The target was the KilA-N DNA-binding domain-containing protein from Bacteria, possibly one domain of a longer chain.

Target sequence: MDIQAIQQIIFYVRGQRVILDFHLAELYEVETKILKQAVRRNIERFPDDFMFELTKDEINSLIHNIRSQSVIFNWPSITYTPFAFTEQGVAMLSSVLRSERAIKVNI

Starting nanobody, numbered sequentially from its first residue: QVQLVESGGGVVQTGDSLMLSCTVSGHTERYNLTGWFRQTPRKQREFVAAISRTGGITIYGNSVKGRFTVSRDNAKNMVYLRMNSLKPEDTAVYFCAVGDPALLFNPDPNAYGYWGQGTQVTVSS

Nothing here was measured in a laboratory: the structures are computed models, and each effect was called from how a structure prediction model scored the interface.

### Round 1: S52R and F105I

The starting design served as the first reference. S52, in CDR2, only just reached the target's L27. F105, in CDR3, did far more: its side chain lay against the target's R17, V18, I19, T86, E87 and V90, and its backbone hydrogen-bonded to R17. The round made two swaps, S52R and F105I.

The double variant was a far poorer predicted binder, and the reference stayed in place. The model found no reliable placement for R52 or I105, so no new contacts can be described. Isoleucine is nonpolar but smaller than phenylalanine and not aromatic, so it may have filled this site less well. The share owed to S52R is unknown.

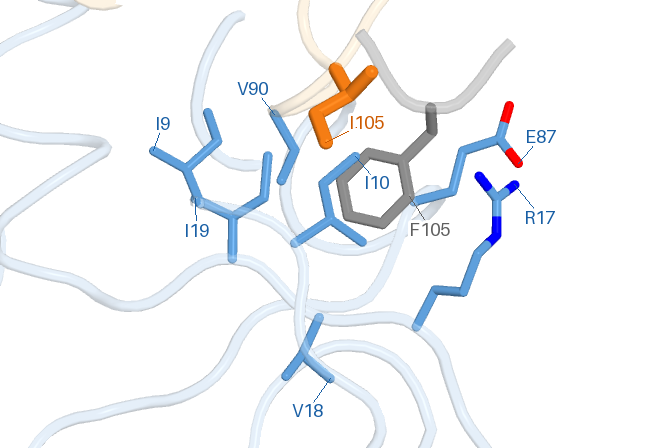
F105I laid onto the earlier design's pose, with the old side chain in gray, the new one in orange and target residues including R17, I19, E87 and V90 in blue. These views use one predicted model apiece and draw its polar contacts as dashes; the text counts only contacts that most of the models share.

### Round 2: R30N and G56M

R30, in CDR1, sat at the edge of contact with the target's R98. G56, in CDR2, has no side chain to offer, but its backbone hydrogen-bonded to the target's Q7. The swaps were R30N and G56M.

Predicted affinity was essentially unchanged, and the reference was kept. N30 now rested on R98, and M56 lay against the target's E26 in place of the hydrogen bond to Q7. Elsewhere, the binder's L104 picked up the target's I9. The new side-chain contacts may have offset the lost hydrogen bond.

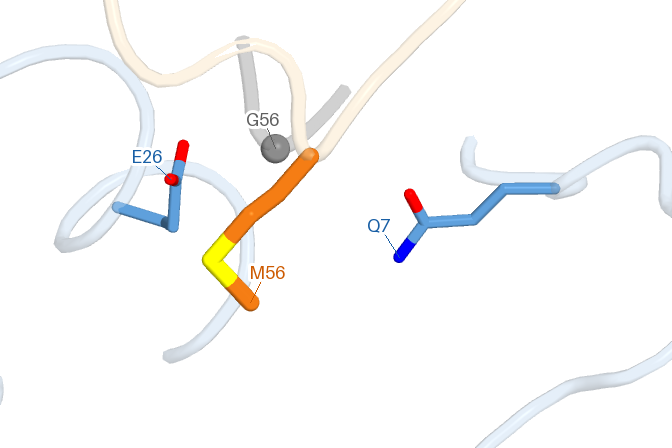
G56M, shown with the target's Q7 and E26.

### Round 3: P101N and F105G

Both swaps fell in CDR3. P101 lay against the target's L27 and Y28, while F105 held the broad contact with R17, V18, I19, T86, E87 and V90 described in round 1. The swaps were P101N and F105G.

Computed binding went down by a large margin, so the reference did not change. Neither new residue could be placed with confidence. Glycine has no side chain with which to replace the phenylalanine ring, a likely source of the loss, though P101N changed at the same time and its part cannot be separated.

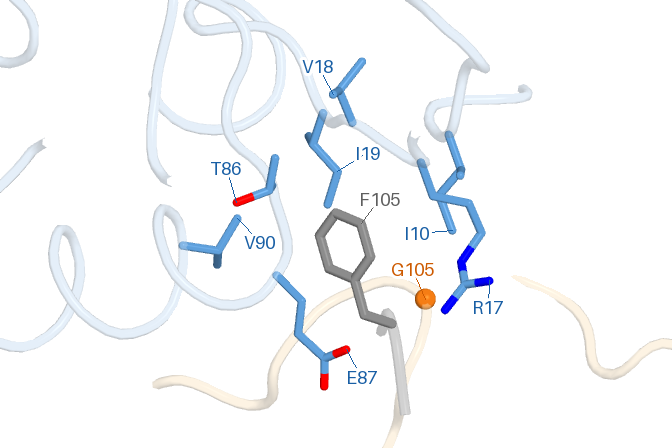
F105G, shown with the target's I10, R17, V18, I19, T86, E87 and V90.

### Round 4: S52V and T54R

Two CDR2 positions were changed. S52 made only marginal contact with the target's L27, and T54 rested on the target's E29. The swaps were S52V and T54R.

The variant was predicted to bind about as tightly as the reference, which therefore stayed. V52 made a fuller contact with L27, and R54 still lay against E29. The binder's F105 also gained contact with the target's I10. Opposite charges at R54 and E29 might have been expected to help, but the model showed no salt bridge between them, which may be why the swap brought no clear gain.

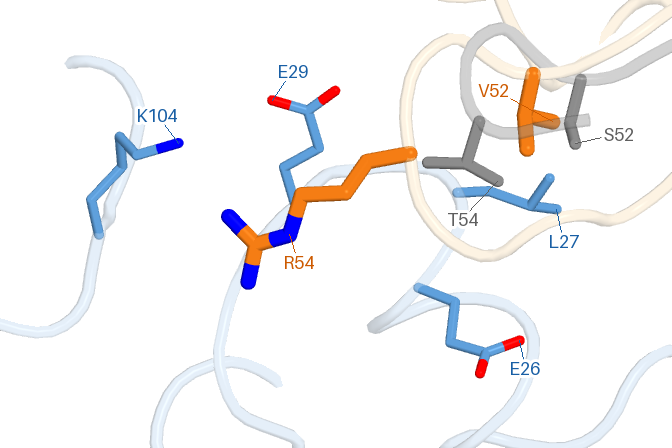
T54R and S52V, shown with the target's E26, L27, E29 and K104.

### Round 5: I57Y and L104V

I57, in CDR2, sat among the target's I9, H23, E26 and L27. L104, in CDR3, touched the target's I19 and L27. The swaps were I57Y, to a larger and more polar aromatic side chain, and L104V, to a smaller nonpolar one.

This was a far poorer predicted binder, and the reference was retained. The model gave no dependable position for Y57 or V104. Both swaps altered the size of a side chain at a nonpolar contact, which may have spoiled the fit, but the round does not show which one mattered more.

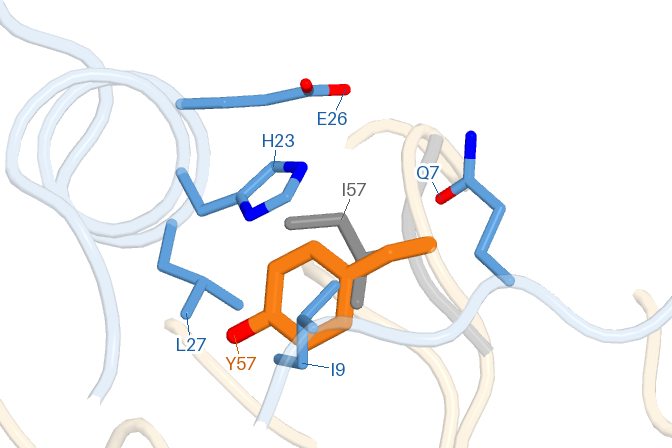
I57Y laid onto the earlier design's pose, shown with the target's Q7, I9, H23, E26 and L27.

### Round 6: N32W and F105N

N32, in CDR1, used its side chain for two hydrogen bonds, one to the backbone of the target's L27 and one to E29. F105 kept its wide contact around the target's R17, I19, E87 and V90. The swaps were N32W and F105N.

Predicted affinity fell plainly, and the reference was carried forward unchanged. W32 lay against the target's Y28 but made neither of the old hydrogen bonds. N105 kept its backbone hydrogen bond to R17, and its side chain added one to the backbone of the target's F85, yet it now rested only on I19 and E87. Nearby, the binder's N106 gained a hydrogen bond and further contact with E87, while K65 lost the target's I6. Asparagine is smaller and more polar than phenylalanine, so the new hydrogen bond probably did not repay the lost nonpolar contact.

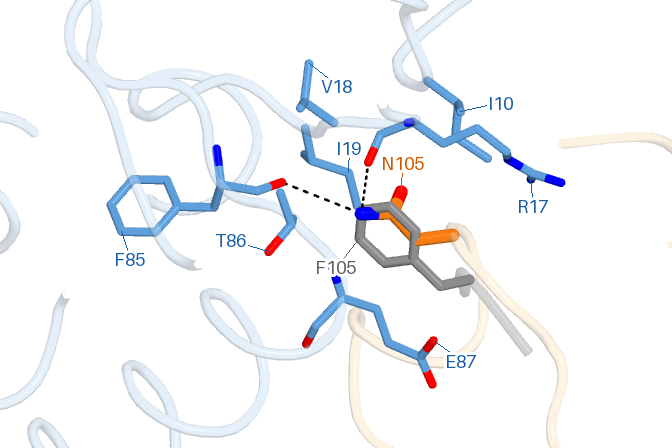
F105N, shown with the target's I10, R17, V18, I19, F85, T86 and E87.

### Round 7: R30Q and N32Q

Both swaps were in CDR1. R30 was marginally in touch with the target's R98, and N32 made the hydrogen bonds to L27 and E29 described in round 6. The swaps were R30Q and N32Q.

The pair was a better predicted binder and became the new reference. Q30 remained only marginally in touch with R98. Q32 gave up both hydrogen bonds and instead lay against the target's L27 and Y28. In CDR3, P101 gained contact with the target's L24, and both N106 and Y112 gained hydrogen bonds to E87. These added CDR3 contacts may account for the rise, but the round does not divide the credit between the two swaps.

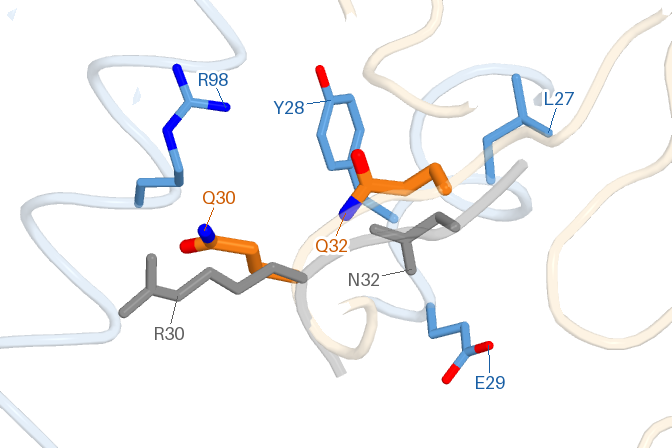
N32Q and R30Q, shown with the target's L27, Y28, E29 and R98.

### Round 8: F105N and Y112R

In the new reference, F105 also reached the target's I10, in addition to its earlier contacts. Y112, also in CDR3, lay against the target's E87 and hydrogen-bonded to it. The swaps were F105N and Y112R.

The variant was predicted to bind more weakly, by a plain margin, and the reference held. R112 formed a salt bridge with E87, and N105 kept its backbone hydrogen bond to R17 while its side chain hydrogen-bonded to the backbones of R17 and F85. However, the whole pose shifted. T54 and L104 each gained a hydrogen bond, to E29 and R17 respectively, but Q32 lost L27, I57 lost I9, and R53 lost its salt bridge with E29. The added polar contacts apparently did not make up for the nonpolar contact lost with the phenylalanine.

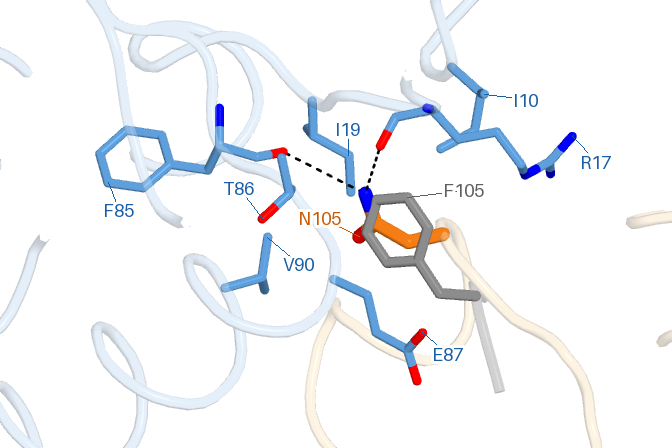
F105N, shown with the target's I10, R17, I19, F85, T86, E87 and V90.

### Round 9: L33S and F105R

L33, in CDR1, came just within reach of the target's L27. F105 filled the same broad site as before. The swaps were L33S and F105R, both replacing a nonpolar side chain with a polar or charged one.

Computed binding dropped sharply, and the reference was not replaced. S33 and R105 had no trustworthy position in the model. A positive charge at 105 would lie near the target's R17, where like charges repel, and this may have contributed. L33S could also have played a part.

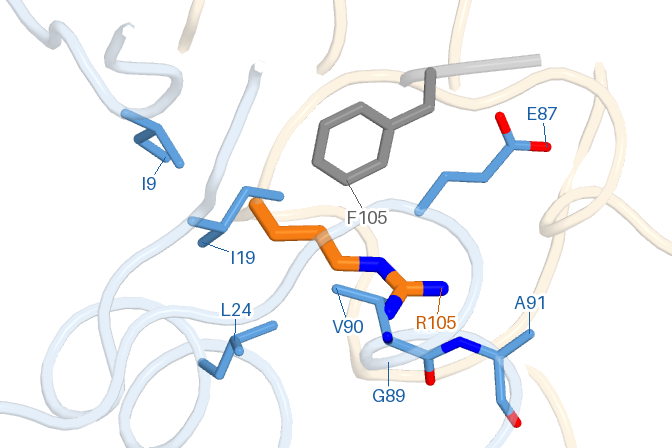
F105R laid onto the earlier design's pose, shown with target residues including I19, L24, E87, V90 and A91.

### Round 10: A102L and L104R

A102, in CDR3, rested on the target's V90 and A91. L104, two residues further along, was lightly in contact with I10, R17 and I19. The swaps were A102L, to a larger nonpolar side chain, and L104R, to a long, positively charged one.

The result was a far poorer predicted binder, and the reference stood. The model could not settle either new residue. Arginine is a poor match for the nonpolar I10 and I19, so L104R is a plausible cause, but the pairing leaves A102L untested on its own.

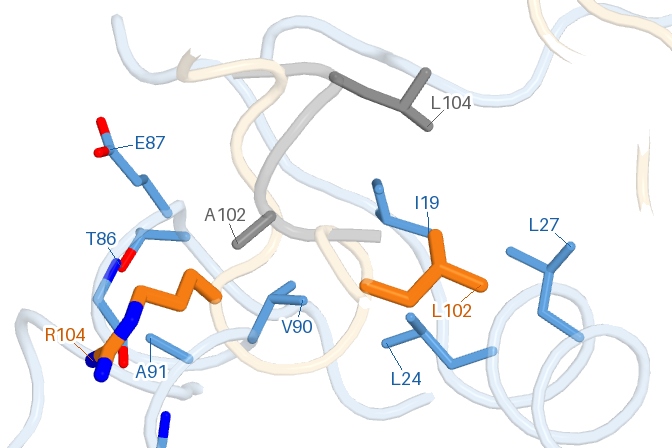
A102L and L104R laid onto the earlier design's pose, shown with target residues including I19, L27, E87, V90 and A91.

### Round 11: T54K and F105R

T54 rested on the target's E29, and F105 spanned I10, R17, V18, I19, T86, E87 and V90. The swaps, T54K and F105R, each introduced a positive charge.

Predicted affinity was much lower, and the reference remained. K54 still lay against E29. R105, by contrast, was left with E87 alone and lost the backbone hydrogen bond to R17. Y112 lost its contact and hydrogen bond with E87, and P101 lost L24. Proximity to the oppositely charged E87 evidently did not compensate for so much lost contact.

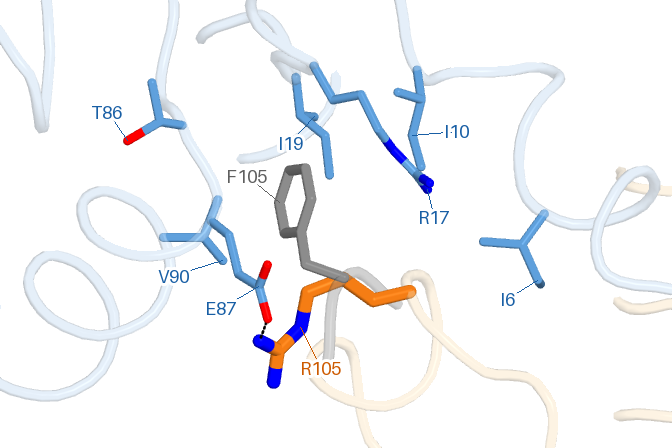
F105R, shown with the target's I6, I10, R17, I19, T86, E87 and V90.

### Round 12: T54S and F105K

The same two positions were changed again, from the same starting contacts: T54 on the target's E29, and F105 across its wide, largely nonpolar site. The swaps were T54S and F105K.

The variant was predicted to bind far more weakly, and the reference was unchanged. Neither S54 nor K105 was placed reliably. Serine is a modest change from threonine, so the charged lysine in a site that had held a phenylalanine is the likelier problem, though the round does not prove it.

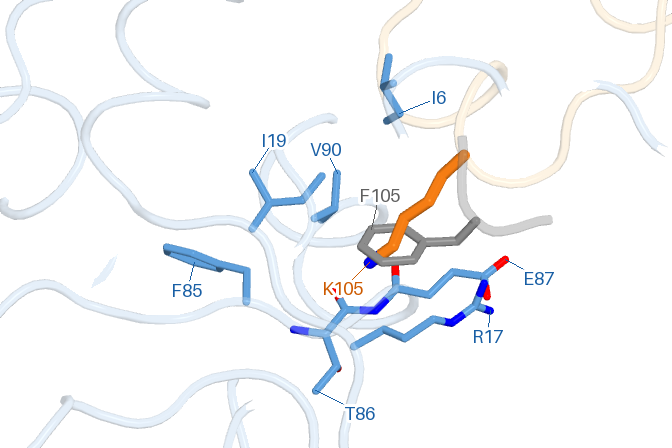
F105K, shown with the target's I6, R17, I19, F85, T86, E87 and V90.

### Round 13: L104Q and F105N

These neighbors in CDR3 both faced the target: L104 lightly, at I10, R17 and I19, and F105 broadly, over the same strand and the residues around E87. The swaps were L104Q and F105N.

Predicted affinity fell by a large amount, leaving the reference as before. No confident arrangement emerged for Q104 or N105. Replacing two adjacent nonpolar side chains with polar ones probably weakened the fit to the target's nonpolar residues here.

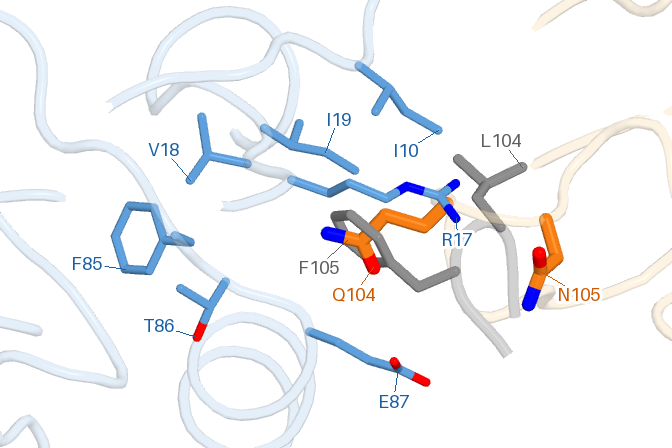
F105N and L104Q, shown with the target's I10, R17, V18, I19, F85, T86 and E87.

### Round 14: T54L and L104Y

T54 rested on the target's E29, and L104 kept its light contact with I10, R17 and I19. The swaps were T54L, to a nonpolar side chain, and L104Y, to a bulkier aromatic one.

This was again a far poorer predicted binder, and the reference stayed. The model was unsure where L54 and Y104 belonged. Tyrosine may be too large for the space leucine occupied, but T54L also placed a nonpolar side chain beside a charged residue, and the two effects cannot be told apart.

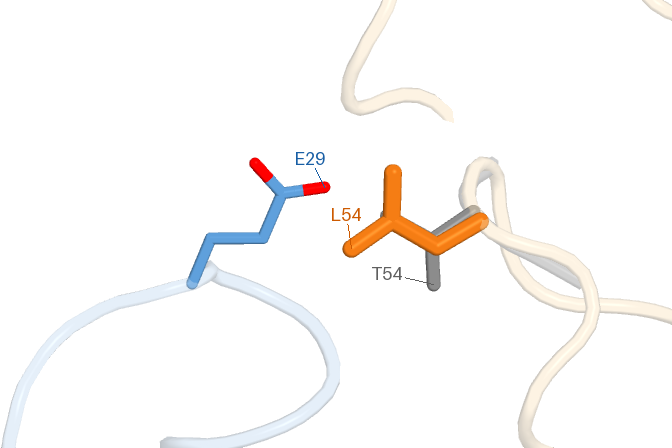
T54L laid onto the earlier design's pose, shown with the target's E29.

### Round 15: D100T and A102L

D100, in CDR3, lay against the target's S94, and A102 rested on V90 and A91. The swaps were D100T, which removed a negative charge, and A102L, which enlarged a nonpolar side chain.

Predicted affinity rose plainly, and this variant became the new reference. T100 had no lasting contact with the target. L102 kept V90 and A91 and added E87. The larger nonpolar side chain covering more of the target is a reasonable explanation, although D100T may have contributed in a way the contacts do not reveal.

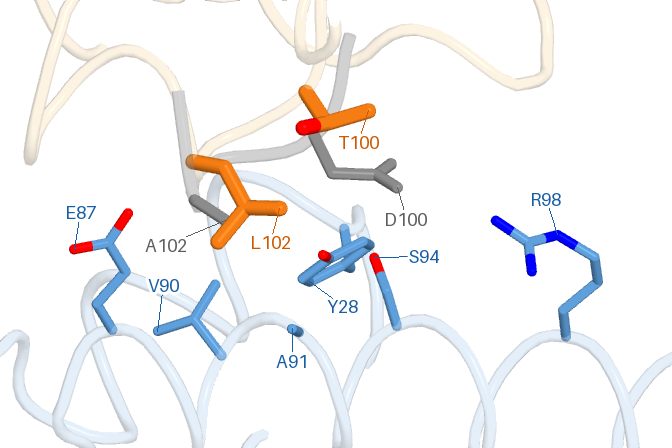
A102L and D100T, shown with the target's Y28, E87, V90, A91, S94 and R98.

### Round 16: L33H and L102M

L33 now lay more firmly against the target's L27, and L102 held E87, V90 and A91. The swaps were L33H and L102M.

Computed binding went down steeply, and the reference was kept. H33 and M102 could not be positioned with confidence. Histidine is more polar than leucine and so may suit contact with L27 less well. Methionine is nonpolar like leucine, and the contacts do not show whether it did any harm.

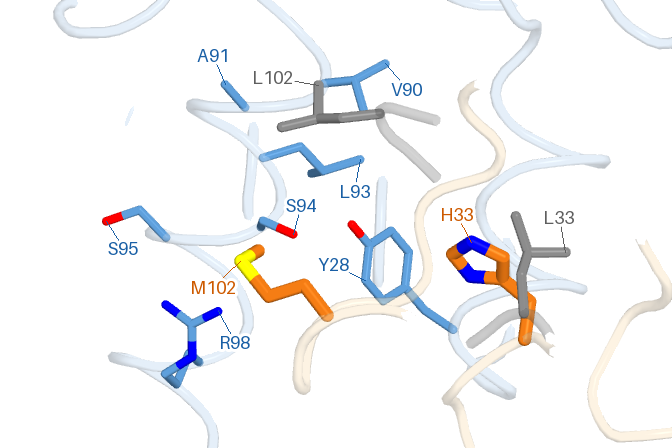
L102M and L33H laid onto the earlier design's pose, shown with target residues including Y28, V90, A91, S94 and R98.

### Round 17: P101V and D108G

P101 lay against the target's L24, L27 and Y28. D108, also in CDR3, had no steady contact with the target. The swaps were P101V and D108G.

Predicted affinity was about the same, so the reference was retained. V101 kept L27 and Y28 and exchanged L24 for V90, while G108 still touched nothing steadily. The pose shifted: F47 reached the target's M1 and A5, and T54 gained a hydrogen bond to E26, but K65 lost I6 and L102 lost E87. These gains and losses may have roughly balanced.

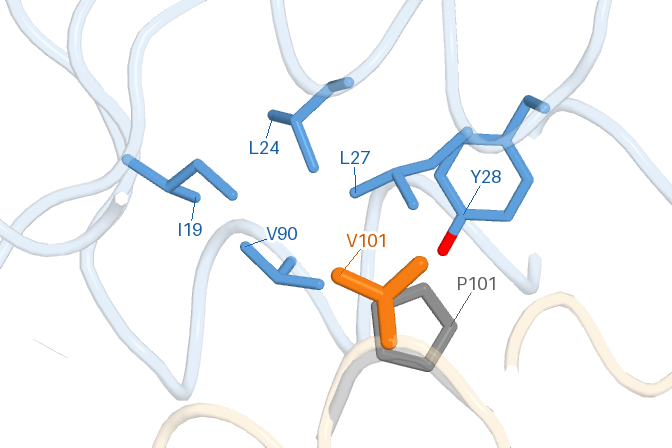
P101V, shown with the target's I19, L24, L27, Y28 and V90.

### Final design

The best design overall was the one from round 15, which carried R30Q, N32Q, D100T and A102L. It was a far better predicted binder than the starting nanobody, with moderate confidence in its modelled interface.

Final sequence: QVQLVESGGGVVQTGDSLMLSCTVSGHTEQYQLTGWFRQTPRKQREFVAAISRTGGITIYGNSVKGRFTVSRDNAKNMVYLRMNSLKPEDTAVYFCAVGTPLLLFNPDPNAYGYWGQGTQVTVSS

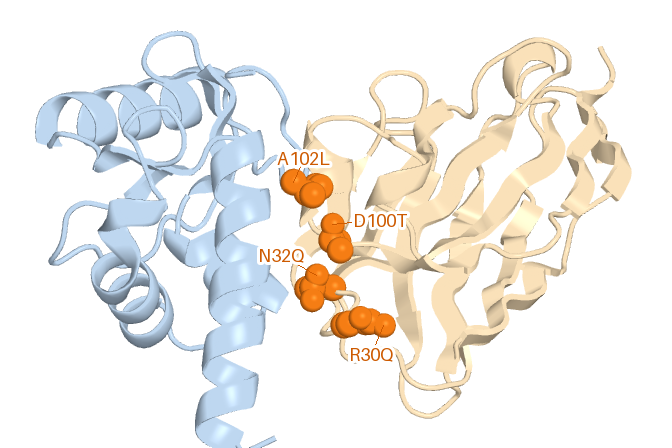
The whole final complex, with the target in pale blue, the binder in pale orange and the side chains that differ from the start as orange spheres.

### What this target wants from a binder

The predictions favor a large, aromatic, nonpolar side chain at 105, set against the target's I10, R17, V18, I19, T86, E87 and V90. Isoleucine, glycine, asparagine, arginine and lysine there all came with losses. Each had a partner swap, so the case rests on repetition rather than on an isolated test.

Next to it, the predictions favor keeping leucine at 104. Valine, arginine, glutamine and tyrosine all appeared in much poorer variants, again always in pairs. At 102, leucine is favored for its contact with the target's E87, V90 and A91. It came with a gain beside D100T but with a large loss beside L104R, so its neighbors matter. At 101, proline and valine both served against L27 and Y28; asparagine appeared only in a much poorer pair.

In CDR1, a nonpolar leucine at 33 is the safer choice against the target's L27, since serine and histidine both accompanied large losses. Glutamine at 32 came with a gain alongside R30Q, even though it gave up hydrogen bonds.

In CDR2, the predictions favor keeping I57 against the target's I9, E26 and L27, although only tyrosine was tried in its place. R53 paired its charge with the target's E29 and was never varied, so its value is inferred from that contact alone. Position 54 was more tolerant: arginine there, paired with S52V, left the prediction unchanged.

The main thing to avoid is putting polar or charged groups into the nonpolar surface around I10, I19 and V90. In these models, new hydrogen bonds or salt bridges at its edge did not make up for losing the phenylalanine at its center.